# Designing a minibinder against a NifU N-terminal domain

A leucine just inside the target's first helix is the landmark of this site, with side chains from two binder helices gathered around it. The target is the NIF system FeS cluster assembly NifU N-terminal domain-containing protein from the Microgenomates group, and the binder has 80 residues.

Target: MSDLYQAVLLDELKHPQHKQSLPDPDSVARAVNVSCGDDLTVYLKFSSDQTILDIGWQGNGCAIAQVTMSLLSAHIQGKRVKDVMALTQSDLENLIGIKQISLGRVKCLMLGLEAVQRAIQKTKK

Starting binder: HRLMRKRAALREIRANIARLKGMRKEAKRKGKPTIYSWIDQLIKIAEAFMAQKEKTLEEAESMAHFVRVLTTILAMKVAQ

Co-folded model of the target and the binder:
């Protein structure tokens, strides 16, 4: 069970999804975790009906931060902004298949979502 | 409540096995042998679980979670 899971996640780390900037994004936001040196920038484009039309990201981070951002970016494309703002730590744990995460790794897990939600909040009034 | 939750978990595993079998065909057609192998392994794990005589709620929900997560990730990889 763990060998299959590890192989699949290592492949995601090697071939990250949406790891690029976007041309003419509607919003850009950055989140950093200074204790680990994690640094992610997220680019979002929205549709007129407030869905995530396109997403890109760049940056460096630990394996958890990068795998989570990769899977998160694919997961939220086409989703409603409202539903993305409602995502929680539990949702991210479910997304990458972790049931218990150490306190030291929670910041790595949440960094990408923090950046995404900041990018969404920049367009709200 | 517990019996309904267990039935829902088992139903989800069965649905994902069916989805995985379609994905396995797609991976073969696209010439993605590593992804094919991962899908095949997951199907075998899930089918072995479903064949067990007795399953607790906790086991069913844990297996449903494991299968759901990997099915979602593997679907993305097949689509690439």
């Amino acid at each position: 069970m763990s060998d299959l899971y590890q192989a699949v996640l290592l492949d995601e780390l090697k071939h990250p999804q949406h790891k690029q900037s976007l041309p003419d994004p509607d919003s850009v936001a950055r989140a950093v975790n200074v204790s680990c040196g994690d640094d992610l920038t997220v680019y979002l484009k929205f549709s007129s009906d407030q869905t995530i039309l396109d997403i890109g990201w760049q940056g460096n981070g630990c394996a958890i931060a990068q795998v989570t951002m990769s899977l998160l970016s694919a997961h939220i494309q086409g989703k409603r902004v409202k539903d993305v703002m409602a995502l929680t730590q539990s949702d991210l744990e479910n997304l990458i298949g972790i049931k218990q995460i150490s306190l030291g790794r929670v910041k790595c897990l949440m960094l990408g979502l923090e950046a995404v939600q900041r990018a969404i909040q920049k367009t709200k009034k | 409540h517990r019996l309904m939750r267990k039935r829902a978990a088992l139903r989800e595993i069965r649905a994902n096995i069916a989805r995985l079998k379609g994905m396995r065909k797609e991976a073969k057609r696209k010439g993605k042998p590593t992804i094919y192998s991962w899908i095949d392994q997951l199907i075998k794990i899930a089918e072995a679980f479903m064949a067990q005589k007795e399953k607790t709620l906790e086991e069913a929900e844990s297996m449903a979670h494991f299968v759901r997560v990997l099915t979602t990730i593997l679907a993305m990889k097949v689509a690439q």

That leucine is the target's L4. The binder's second helix lies against L4, A7, V8 and D11, while its third also reaches target residues such as M1, E12, L71 and N94. All structures and rankings here are computed, so effects on binding are predictions rather than measurements. Each variant carries mutations in the binder and is compared with the parent sequence, the best design so far.

## 1. K77R

K77R ranks level with the parent sequence, which stays in place. Lysine, on the third helix, forms salt bridges with the target's D11 and E12 and packs against D11. Arginine loses the packing but keeps the bridges, suggesting that either positive side chain suits this acidic patch.

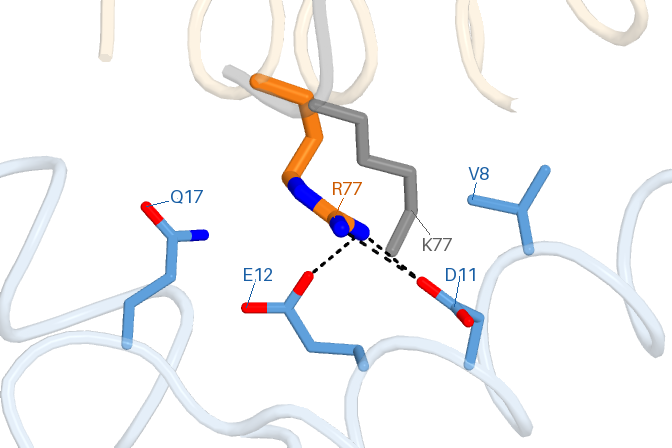
K77R beside target V8, D11, E12 and Q17, with the old side chain gray, the new one orange and target residues blue. Only one of the repeated predictions is pictured each time, with dashes for its possible hydrogen bonds; a bond that most other predictions lack is treated as absent in the text.

## 2. I45V and V69Y

Together, I45V and V69Y rank far lower. In the parent sequence, I45 on the second helix grazes target L4, and V69 on the third rests on target G97. The variant has no reliable pose. Tyrosine may be too bulky so close to the target's backbone, but neither mutation is tested alone.

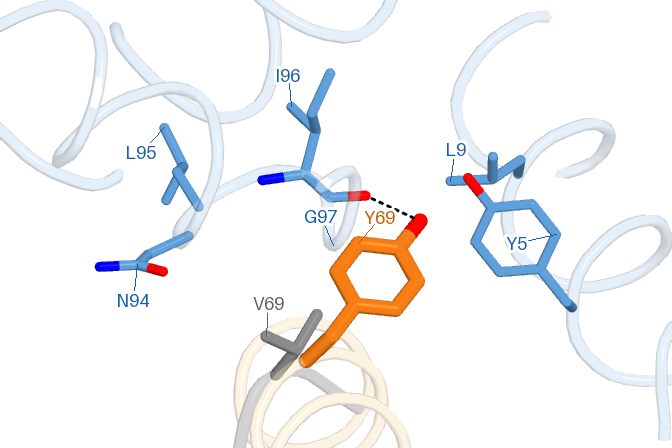
V69Y with target Y5, L9, N94, L95, I96 and G97.

## 3. L42M

L42M leaves the ranking essentially unchanged and is not kept. Methionine packs against target L4 from the second helix just as leucine does, so a flexible hydrophobic side chain of similar size appears to serve equally well.

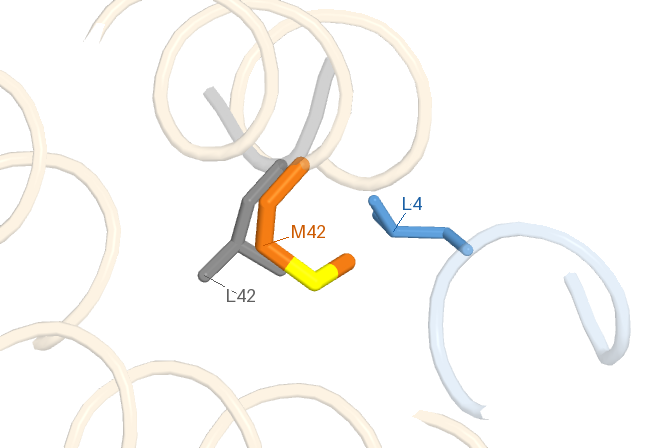
L42M next to target L4.

## 4. I45M, F66Y and K77S

The variant with I45M, F66Y and K77S ranks far lower, and its placement is uncertain. Serine cannot reproduce lysine's salt bridges to target D11 and E12. Tyrosine adds a hydroxyl to the ring that lay against target M1, and methionine alters a marginal contact with target L4. Lost charge pairing is a plausible cause, though not an isolated one.

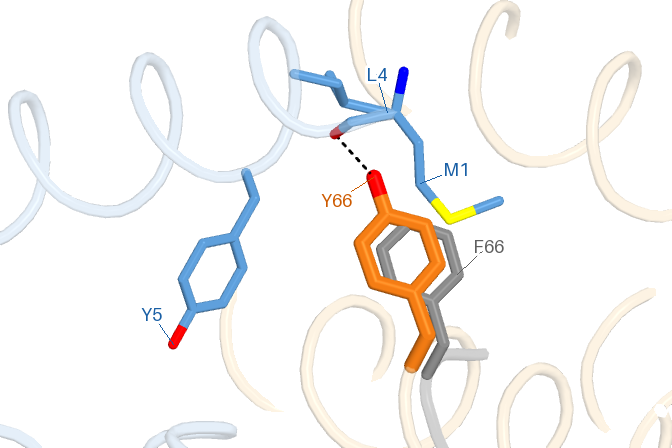
F66Y with target M1, L4 and Y5.

## 5. S62I, L70D and K77F

Combining S62I, L70D and K77F gives a far lower rank and no dependable pose. Aspartate puts a charge where leucine nestled among target L4, Y5 and V8, while phenylalanine removes the charge that paired with target D11 and E12. Either could be costly. The original S62 only brushes target K99.

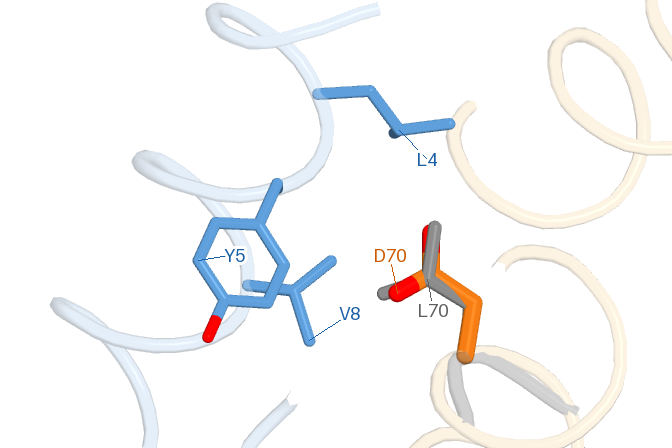
L70D, laid onto the parent sequence's pose, with target L4, Y5 and V8.

## 6. L74E

L74E alone ranks far lower. The original leucine, on the third helix, makes only faint contact with target V8, and the variant cannot be placed with confidence. So light a contact hardly explains the loss. Perhaps a carboxylate is unwelcome beside a hydrophobic patch, or the leucine supports the binder's own fold.

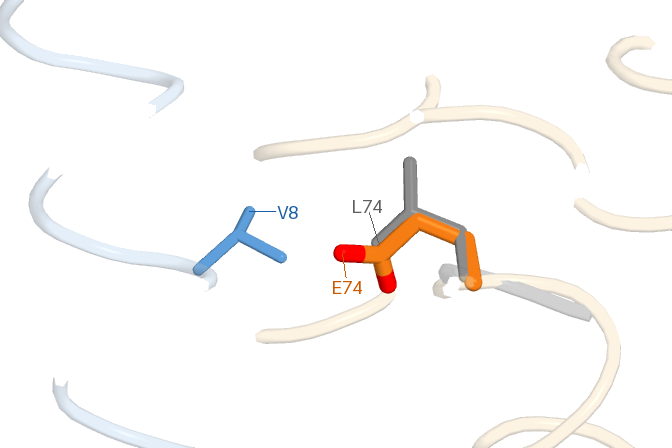
L74E, laid onto the parent sequence's pose, near target V8.

## 7. I45M, F66L and I73V

With I45M, F66L and I73V, the design ranks lower and its pose is unreliable. All three positions stay hydrophobic, but two shrink: F66, which lay on target M1, and I73, which met target V8 and L71. Looser packing is a reasonable guess, although the change at position 45, near target L4, may also contribute.

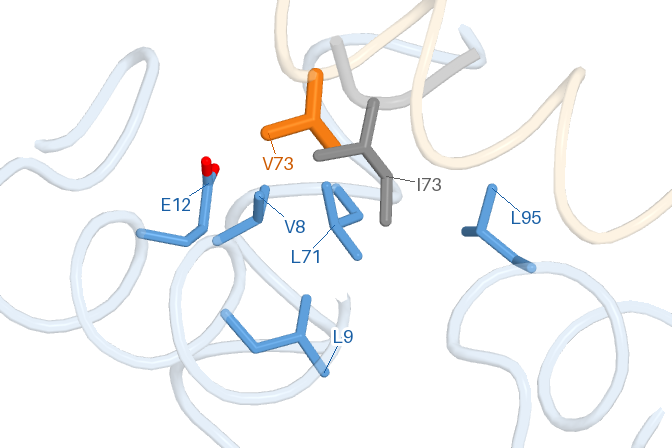
I73V among target V8, L9, E12, L71 and L95.

## 8. L42V and L70A

The pair L42V and L70A ranks far lower. Both leucines pack against target L4, and L70 also covers target Y5 and V8. No trustworthy pose emerges, but shortening both side chains probably leaves a gap in the hydrophobic center of the interface.

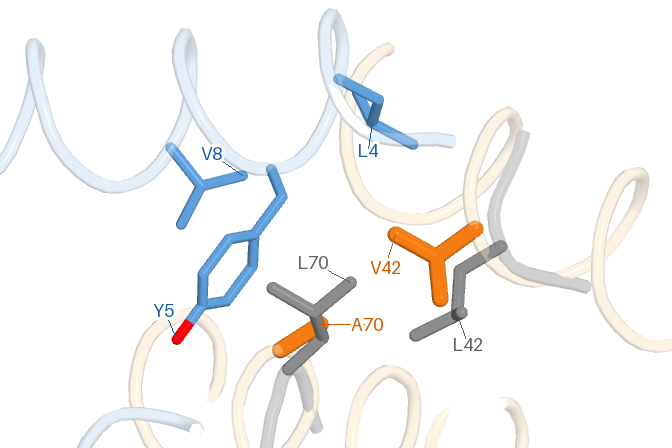
L70A and L42V with target L4, Y5 and V8.

## 9. H65Y

H65Y ranks higher and becomes the parent sequence. Histidine, on the third helix, packs against target N94 and K99. Tyrosine hydrogen-bonds to N94, keeps the K99 contact and also lies against target G97. Its longer ring and hydroxyl seem well matched to a loop edge that offers both a packing surface and polar partners.

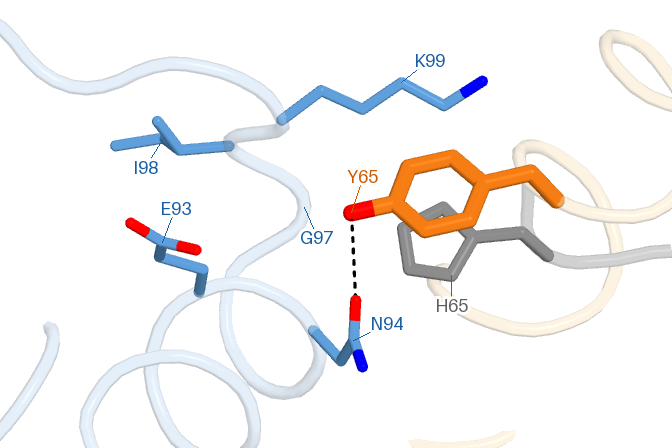
H65Y with target E93, N94, G97, I98 and K99.

## 10. L70I, M76F and K77W

L70I, M76F and K77W together rank far lower, leaving no convincing pose. Isoleucine reshapes the side chain that fits against target L4, Y5 and V8. Phenylalanine replaces a pliable methionine on target A74 and H75, and tryptophan cannot form salt bridges with target D11 and E12. Their separate costs are unknown.

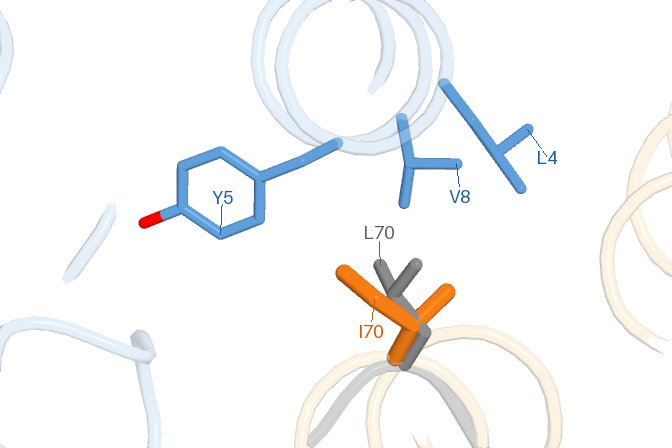
L70I, laid onto the parent sequence's pose, with target L4, Y5 and V8.

## 11. L70W

On its own, L70W ranks far lower. Leucine fits against target L4, Y5 and V8, whereas the tryptophan variant finds no well-defined position. Hydrophobicity alone appears insufficient here, and the large indole ring probably does not fit.

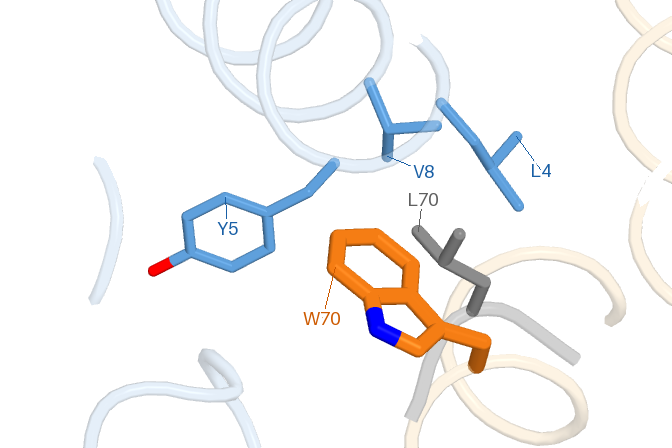
L70W against target L4, Y5 and V8.

## 12. I73F

I73F ranks far below the parent sequence. Isoleucine sits against target V8 and L71, which belong to different helices. With phenylalanine the pose is uncertain, so crowding is only an inference, but a rigid ring may need more room than this spot offers.

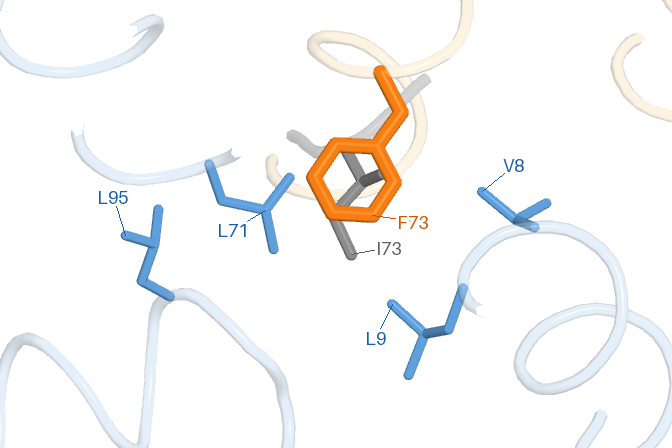
I73F with target V8, L9, L71 and L95.

## 13. W38L and K77R

The combination of W38L and K77R ranks higher, and both mutations enter the parent sequence. On the second helix, leucine keeps tryptophan's contacts with target A7, V8 and D11 but gives up target L4, against which binder I45 and F66 now pack. Arginine retains the salt bridges to target D11 and E12 and adds packing on target Q17.

K77R made little difference earlier, which hints at W38L. The background has since changed, however, so neither can take the credit.

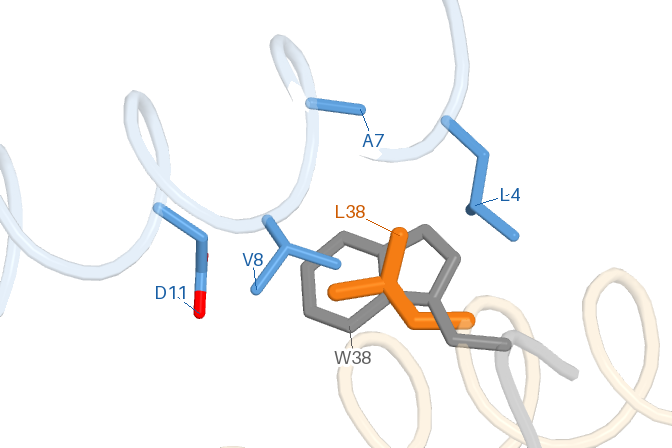
W38L with target L4, A7, V8 and D11.

## 14. L42G

L42G ranks far lower. Without a side chain, position 42 scarcely reaches target L4, and binder L70 loses target Y5. New contacts appear from binder V69 to target Y5, from binder L74 to target V8, and from binder R77 to the backbone of target H15, a hydrogen bond. They apparently cannot offset the lost packing, and glycine may also weaken the helix.

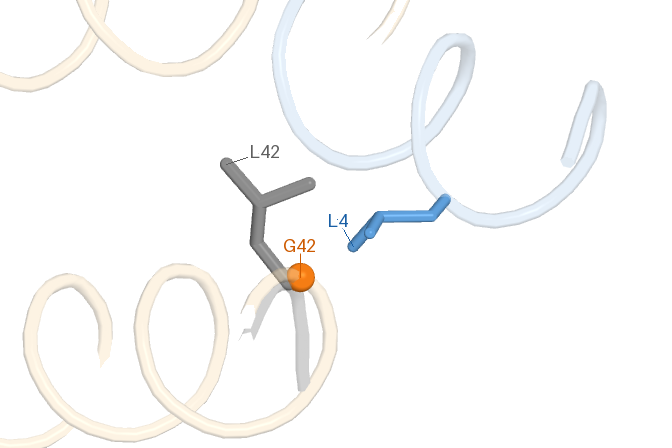
L42G next to target L4.

## 15. I45E

I45E ranks about the same, so the parent sequence is retained. Isoleucine packs against target L4, while glutamate only skims target M1 and L4. Tolerance of a charge suggests that this position lies at the rim of the interface, within reach of water.

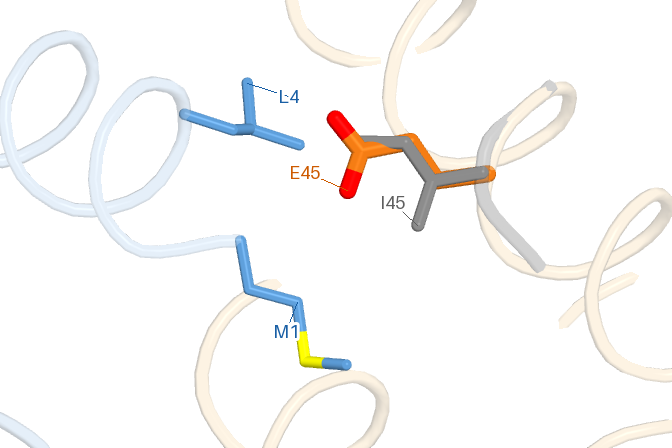
I45E near target M1 and L4.

## 16. L38F, Q41E and T72R

The variant carrying L38F, Q41E and T72R ranks higher and takes over as the parent sequence. Phenylalanine restores position 38's contact with target L4 while keeping A7, V8 and D11. Glutamate packs on L4 as glutamine did. Arginine lightly touches target N94 and L95, where threonine had no steady contact. Elsewhere, binder L74 gains packing on target V8 and binder F66 loses L4.

A medium-sized ring may cover the target's first helix especially well, but the gain belongs to the three mutations as a set.

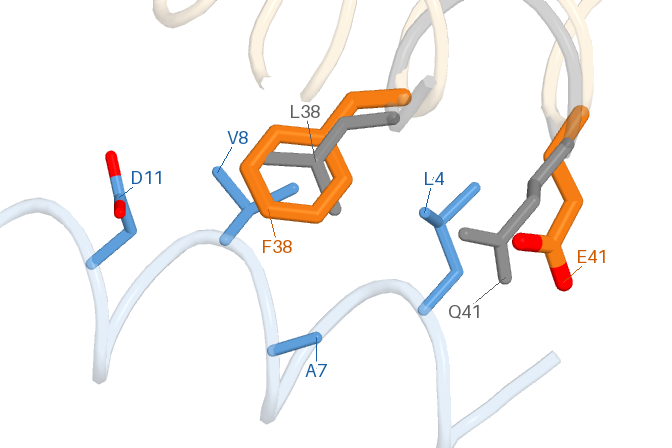
L38F and Q41E with target L4, A7, V8 and D11.

## 17. A48G

A48G makes no appreciable difference to the rank and is not adopted. Neither alanine nor glycine at this second-helix position makes steady contact with the target, which fits the neutral result.

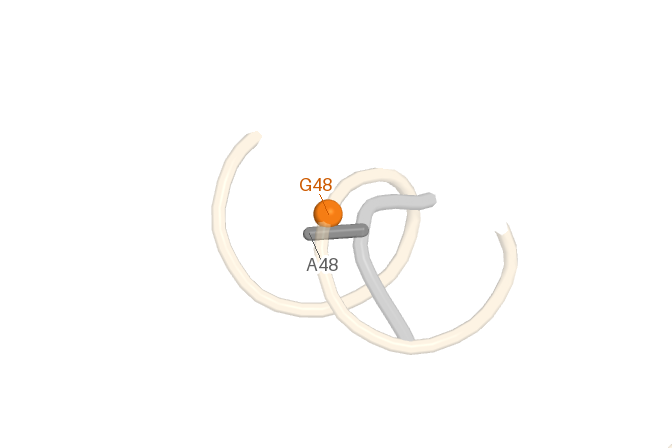
A48G, with no target residue close enough to be drawn.

## What this target wants from a binder

The best design is variant 16, which differs from the start by W38F, Q41E, H65Y, T72R and K77R. It ranks far higher than the starting binder, and its interface is predicted with confidence.

Final binder: HRLMRKRAALREIRANIARLKGMRKEAKRKGKPTIYSFIDELIKIAEAFMAQKEKTLEEAESMAYFVRVLTRILAMRVAQ

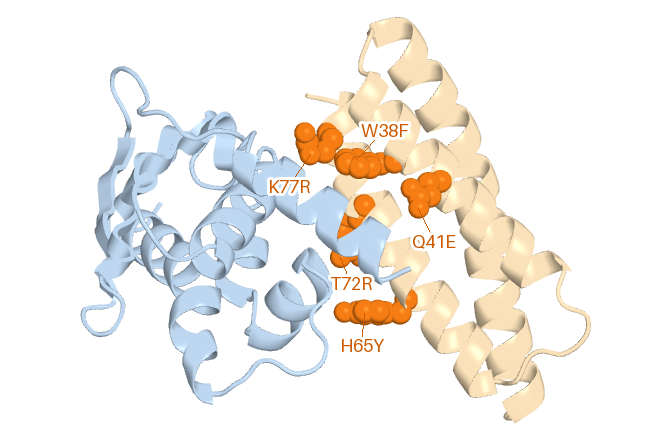
The final complex, with the target pale blue, the binder pale orange and side chains that differ from the start as orange spheres.

The predictions favor a closely fitted hydrophobic center over target L4, Y5 and V8. Binder position 70 does best with leucine, position 42 accepts leucine or methionine, and the best design has phenylalanine at 38. Binder I73 and M76 extend this surface onto target L71, L74 meets target V8, M63 and F66 cover target M1, and the compact V69 rests on target G97.

At the edges, the predictions favor tyrosine at binder position 65, hydrogen-bonded to target N94, and lysine or arginine at 77, paired with target D11 and E12. Every variant lacking that positive charge ranks far lower, although each carries other mutations too. Binder positions 45 and 48 appear more forgiving.

The clearest things to avoid in the binder are tryptophan at 70, phenylalanine at 73, glycine at 42 and glutamate at 74, each of which is enough by itself to weaken predicted binding sharply.